# Side-chain changes in a minibinder against a penicillinase repressor

The target was a penicillinase repressor from Erysipelotrichaceae.

Target sequence: MKKTILTKKEEEIMRQFWDHSEPLGFISLSRLLPEYNPNTMRVVLRDLKKHGYIKPVDTESDGVTKTRTFVPCINETEYAIRQIETTQIIPIAEKLIESIPSLKDLEQLKAMIEKREEKLGGKK

Starting 71-residue binder: GNFSEEEREEFLRIFAALLAIAEIFRKNGNKEMERIAIALLEYFAEIVGEKKSPELGEEFRAIIEEFERSQ

Structure prediction before any mutation:
Amino acid sequence: MKKTILTKKEEEIMRQFWDHSEPLGFISLSRLLPEYNPNTMRVVLRDLKKHGYIKPVDTESDGVTKTRTFVPCINETEYAIRQIETTQIIPIAEKLIESIPSLKDLEQLKAMIEKREEKLGGKK
Amino acid sequence: GNFSEEEREEFLRIFAALLAIAEIFRKNGNKEMERIAIALLEYFAEIVGEKKSPELGEEFRAIIEEFERSQ
């Protein structure tokens, strides 16, 4: 997924996808956001698809026109994690460690990290 | 270059720690926290691949895929 930061308009449309369980497309999104510029909607959908945020699954109709519908490729939690500054990855990992309930598991974690480091690039 | 050996070692350590965290949550049956840890792994791999080393990012991604397949 190449685009980490969405524009405000792109986020607004992604939120529709996360807030609705059914696939959405140009017709349904235009009904949900009636004041939205139609050409902007088309560009946003194209760009969200291009960058891997949504994928096509089906079609919808208003009785005259048939258009593609989409579902999100990532959920809202996964998107929120991508908004974290890279400097916060280690502090967040530290907070995850705090949720580990036992000293035995923490000692095991230390041993597992050392073993994984050796396997990944190693030493000697 | 853009990628020192000290940076590489640090990235390996961070990735190893995140992977070990995911393993502990999996062992403990904490699926919610395991999923969060996996999302962090994927994000870190993407950052490393885009900003520093496509090769290392691909290696990290392959390891995450193997982890997810192992149950």
């Amino acid at each position: 997924m190449k685009k980490t930061i969405l524009t405000k308009k792109e986020e607004e449309i992604m939120r529709q996808f996360w807030d609705h369980s059914e696939p959405l497309g140009f017709i349904s999104l235009s009904r949900l956001l009636p004041e939205y510029n139609p050409n902007t909607m088309r560009v946003v959908l194209r760009d969200l698809k291009k960058h891997g945020y949504i994928k096509p699954v089906d079609t919808e109709s208003d009785g005259v026109t048939k258009t593609r519908t989409f579902v999100p490729c990532i959920n809202e939690t996964e998107y929120a994690i991508r908004q974290i500054e890279t400097t916060q990855i280690i502090p967040i990992a530290e907070k995850l460690i705090e949720s580990i309930p036992s000293l035995k598991d923490l000692e095991q974690l230390k041993a597992m990290i050392e073993k994984r480091e050796e396997k990944l690039g190693g030493k000697k | 270059g853009n990628f020192s050996e000290e940076e590489r070692e640090e990235f390996l350590r961070i990735f190893a720690a995140l992977l070990a965290i995911a393993e502990i949550f999996r062992k403990n049956g904490n699926k919610e926290m395991e999923r969060i840890a996996i999302a962090l792994l994927e994000y870190f791999a993407e950052i490393v691949g885009e900003k520093k080393s496509p090769e290392l990012g691909e290696e990290f991604r392959a390891i995450i895929e193997e982890f997810e397949r192992s149950q």

Binder helix 1 lay along the target's helical surface from L96 to L120, while helix 2 covered the region around target I81, I89 and I92. Nonpolar contacts were flanked by salt bridges and hydrogen bonds. All structures and binding changes here were computed, not measured.

Each design was made from the best so far, called the parent. Changed residues are the binder's, and the partners they touch are the target's.

## I to V at position 36

I36, in helix 2, rested against target L96. The variant's predicted affinity came out behind the parent's. No reliable pose emerged, but the shorter valine may have left a gap.

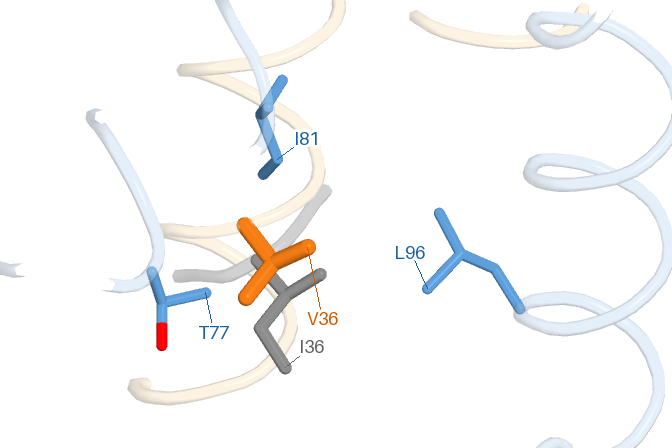
I to V at position 36 near target T77, I81 and L96, with the old side chain gray, the new one orange and target residues blue. Dashes in these pictures mark polar contacts in a single prediction; the text counts only contacts that most of the models share.

## M to K at position 33

M33, in helix 2, only grazed target L96 and S99. All told, the variant was predicted to bind far more strongly, and it became the parent. Lysine packed against both residues and hydrogen-bonded to S99, probably benefiting from a greasy stem with a polar tip.

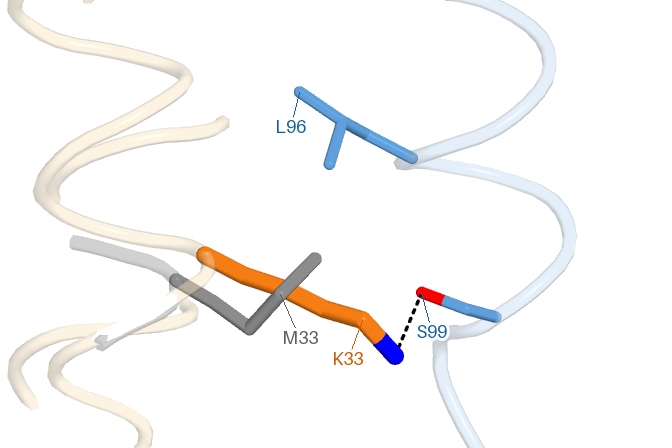
M to K at position 33, beside target L96 and S99.

## K to R at position 27

K27, in helix 1, formed a salt bridge with target D105 and a hydrogen bond to Q108. Modelled binding improved, and arginine was kept. It traded those links for packing on M112, while binder I24 lost touch with Q108. The contacts did not clearly explain the gain.

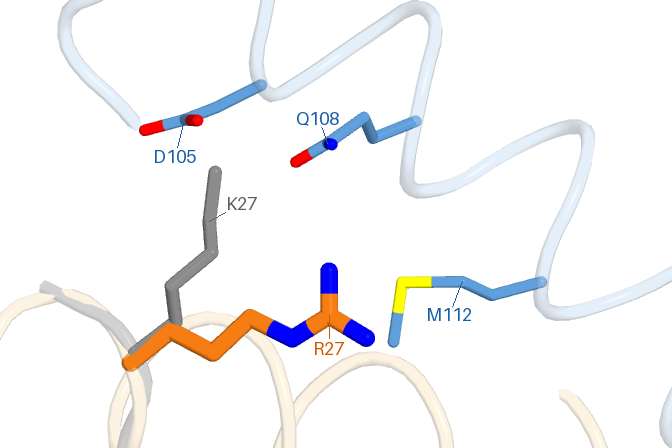
K to R at position 27, with target D105, Q108 and M112.

## R to N at position 13, K to R at 33, R to K at 35, L to I at 40

R13 paired with target E117, K33 bonded to S99, R35 brushed N75 and T77, and L40 nestled against I81, I89 and I92. According to the model, the combination likely diminished binding greatly. No dependable pose resulted. Losing the salt bridge or reshaping position 40 could have contributed, but neither was isolated.

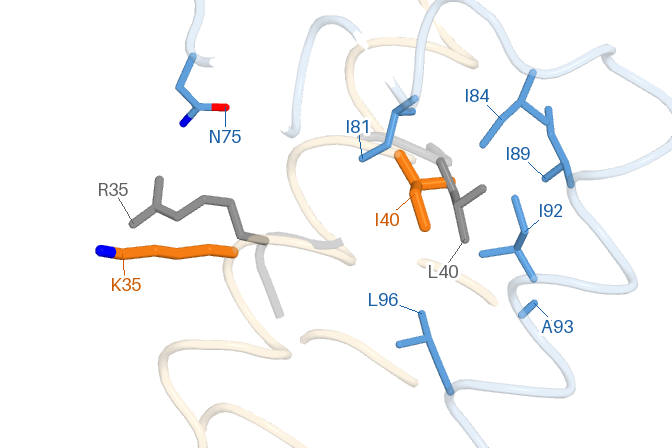
L to I at position 40 and R to K at 35, with target N75, I81, I89 and I92.

## A to L at position 39

A39, in helix 2, sat against target T77, E78 and I81. With leucine, predicted affinity fell sharply. The model could not place the binder with confidence; the space probably had little room beyond a methyl group.

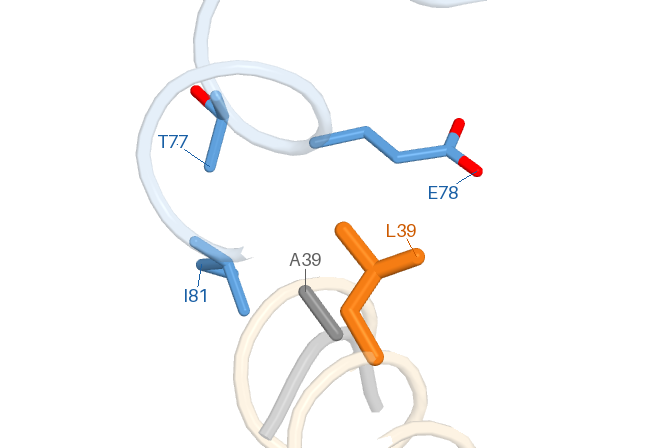
A to L at position 39, facing target T77, E78 and I81.

## I to T at position 24, R to F at 27, K to R at 33, F to W at 67

I24 contacted target I100, L109 and M112, R27 lay on M112, K33 bonded to S99, and F67 in helix 3 skimmed R116. Computed affinity came out far behind the parent's.

R33 preserved the S99 bond, but T24, F27 and W67 hardly reached the target, and binder R13 lost its salt bridge. Thinner packing along helix 1 was a plausible cause, though no single change could be blamed.

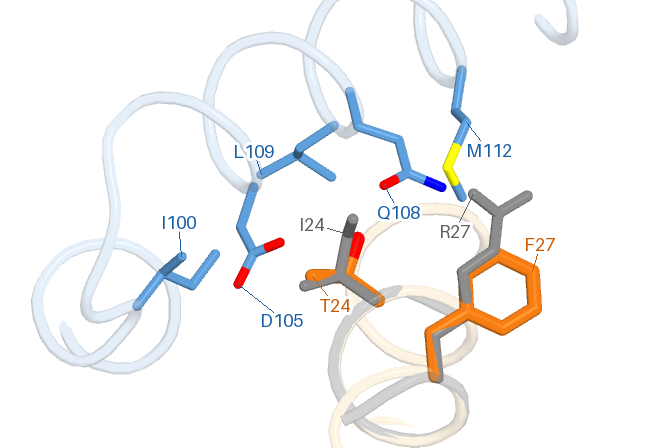
I to T at position 24 and R to F at 27, with target I100, Q108, L109 and M112.

## E to K at position 42

E42, in helix 2, lay close to another negative charge, target E78. The variant was predicted to bind more strongly and became the parent. Lysine packed against E78 and formed a salt bridge, likely turning repulsion into attraction, although binder E68 now approached the same glutamate.

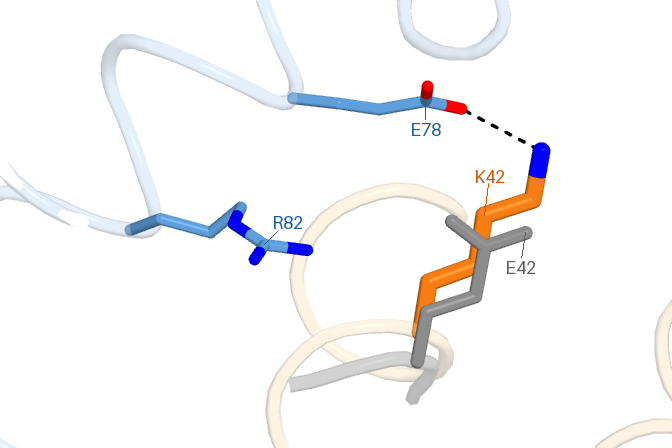
E to K at position 42, near target E78 and R82.

## E to L at position 23, R to E at 35, A to Y at 37, L to F at 40

E23 touched target M112 and paired with R116, R35 rested on T77, A37 grazed L96, and L40 met I81, I89 and I92. Predicted binding worsened greatly, with no trustworthy pose. The two new aromatic rings may have crowded helix 2, and leucine could not form a salt bridge, but these effects were inseparable.

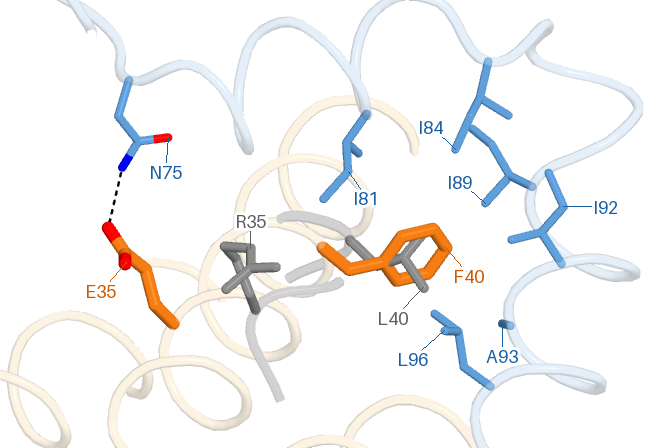
L to F at position 40 and R to E at 35, with target N75, I81, I89 and I92.

## Y to N at position 43

Y43, in helix 2, spread across target I81, R82, I84, T86 and I89 and hydrogen-bonded to the I84 backbone. The model indicated that asparagine likely weakened binding severely. It bonded to the backbone of I81, R82 and I84 but packed only against R82, and binder K33 lost its S99 bond. Extra hydrogen bonds apparently could not replace the ring's broad surface.

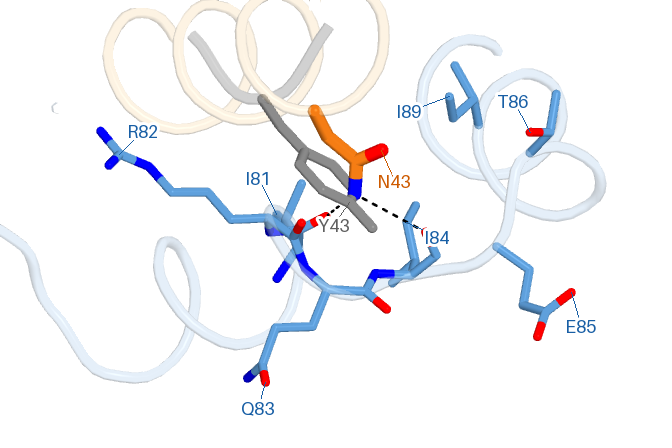
Y to N at position 43, among target I81, R82, I84, T86 and I89.

## I to F at position 47

I47, in helix 2, touched target T86. With phenylalanine, predicted affinity held about steady, and the parent was retained. The ring met the same threonine, suggesting that extra bulk found little more to cover.

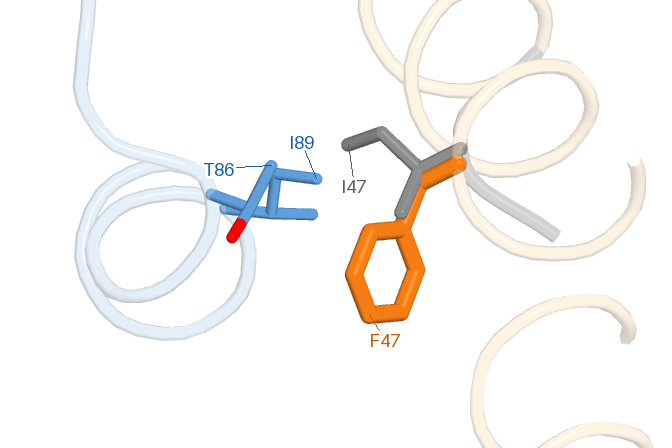
I to F at position 47, near target T86 and I89.

## F to H at position 25, K to Q at 33, I to M at 36, Y to T at 43

F25, K33 and I36 all met target L96, with F25 also reaching I100 and K33 bonding to S99; Y43 covered the patch from I81 to I89. Predicted affinity came out far behind the parent's, and no convincing pose emerged. Removing the tyrosine ring fitted the asparagine result, but the changes around L96 could also have mattered.

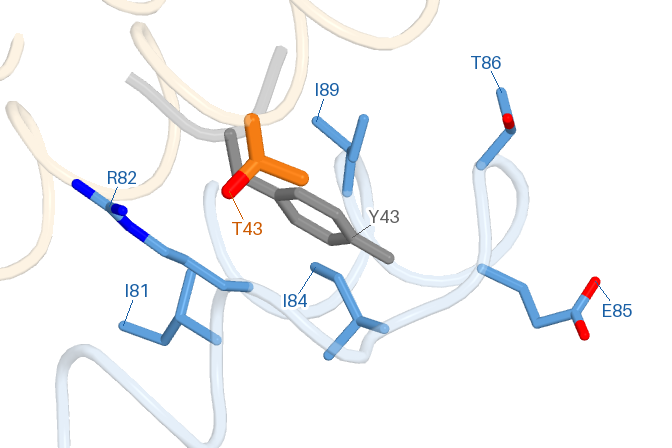
Y to T at position 43, with target I81, R82, I84, T86 and I89.

## A to V at position 20

A20, in helix 1, lay against target M112 and I113. The variant was predicted to bind about as well as the parent and was not adopted. Valine added contact with R116 while binder I21 lost L109, so the small shifts may have cancelled.

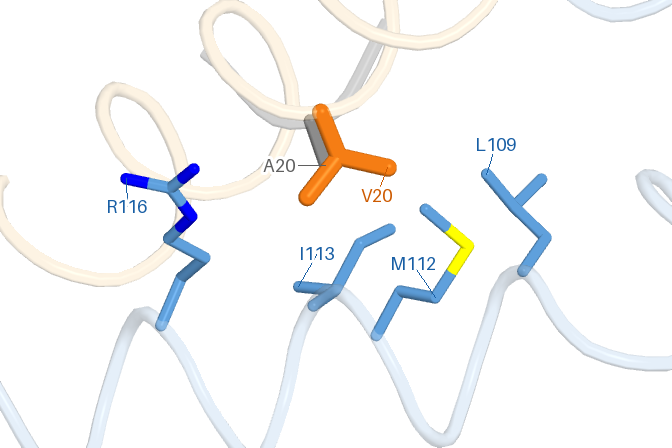
A to V at position 20, facing target L109, M112, I113 and R116.

## F to L at position 44

F44, in helix 2, scarcely reached target I89. Modelled binding held roughly level, and the parent stayed. Leucine made no lasting target contact, suggesting that the ring had contributed little.

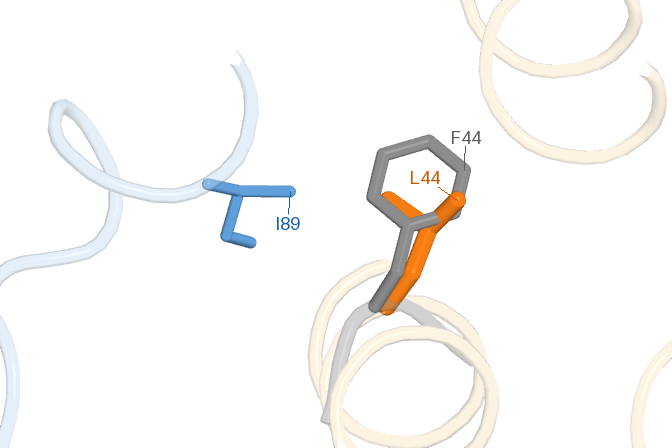
F to L at position 44, near target I89.

## A to Q at position 20

The parent's A20 still faced target M112 and I113. By the model's account, glutamine likely diminished binding greatly. It touched L109 and M112 but not I113, and binder K33 lost its S99 bond. A long polar side chain probably suited this close, nonpolar site poorly.

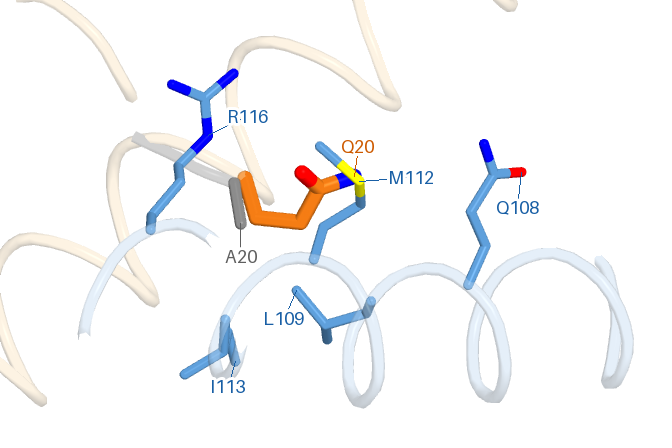
A to Q at position 20, among target L109, M112 and I113.

## I to V at position 21

I21, in helix 1, fitted among target A93, L96, I97 and L109. With valine, predicted affinity fell. Contact with A93 disappeared, suggesting that isoleucine's extra carbon helped fill the pocket.

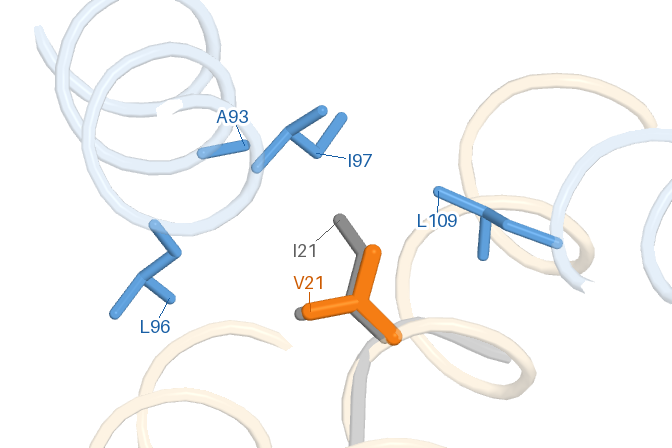
I to V at position 21, with target A93, L96, I97 and L109.

## I to Q at position 24

I24, in helix 1, leaned on target I100, L109 and M112. The variant's computed affinity came out far behind, without a credible pose. As with threonine earlier, a polar group was probably a poor match for these greasy partners.

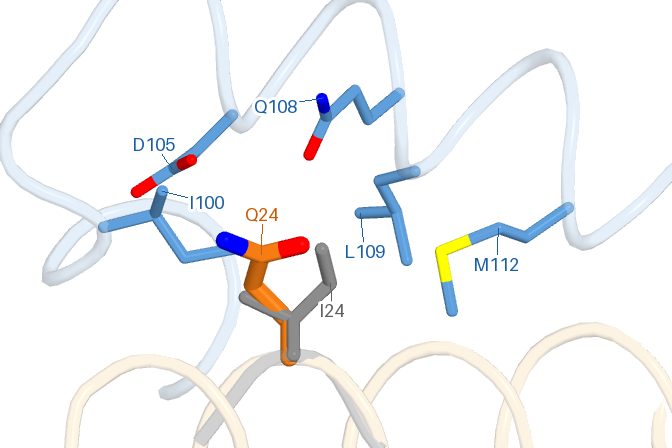
I to Q at position 24, laid onto the parent's pose near target I100, L109 and M112.

## L to I at position 12, L to M at 19, A to G at 20, R to E at 35

L12 touched target L120, L19 lay on R116, A20 met M112 and I113, and R35 rested on T77. All told, the variant was predicted to bind more strongly, and all four changes were kept.

I12 reached E117 as well as L120, M19 stayed on R116, G20 made only faint contact, and E35 added a hydrogen bond to N75. Binder R8, I14 and F15 also gained contacts. Glycine may have let helix 1 settle differently, but no change could be credited alone. Glutamate at 35 had also appeared in a much poorer combination, a reminder that a group's outcome does not judge each member.

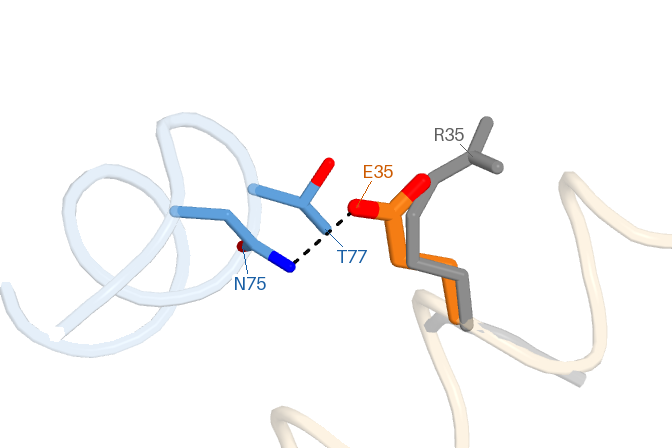
R to E at position 35, beside target N75 and T77.

## The resulting design

That design was the best overall, with a confidently modelled interface and far stronger predicted binding than the start. It carried I12, M19, G20, R27, K33, E35 and K42.

Final sequence: GNFSEEEREEFIRIFAALMGIAEIFRRNGNKEKEEIAIALLKYFAEIVGEKKSPELGEEFRAIIEEFERSQ

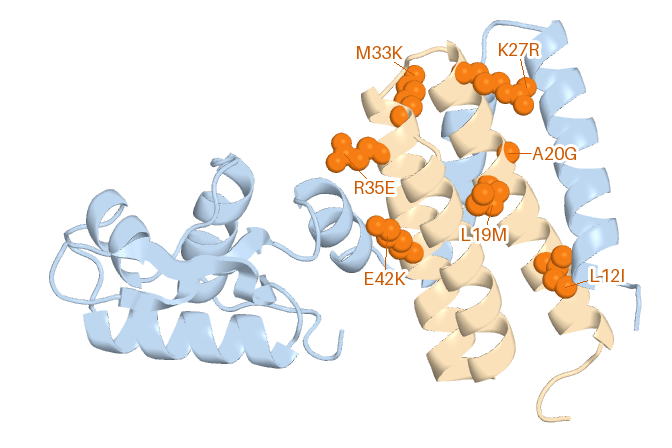
The final complex, with the target pale blue, the binder pale orange and side chains that differ from the start as orange spheres.

## What this target wants

The predictions favored full-sized nonpolar side chains against the target's greasy surface: isoleucine at binder positions 21, 24 and 36, facing the patch around L96, I100 and L109, and tyrosine at 43, spanning I81 to I89. Binder F25 and L40 also packed there, although they were changed only in groups. Close approaches favored small residues: alanine at 39, and alanine, valine or, in combination, glycine at 20.

Around that core, the predictions favored lysine at 33 for target S99, lysine at 42 for target E78, and arginine at 27. Positions 44 and 47 tolerated the nonpolar swaps tried. They disfavored shortening 21 or 36, polar residues at 24, glutamine at 20, bulk at 39, loss of the ring at 43, and a negative charge at 42.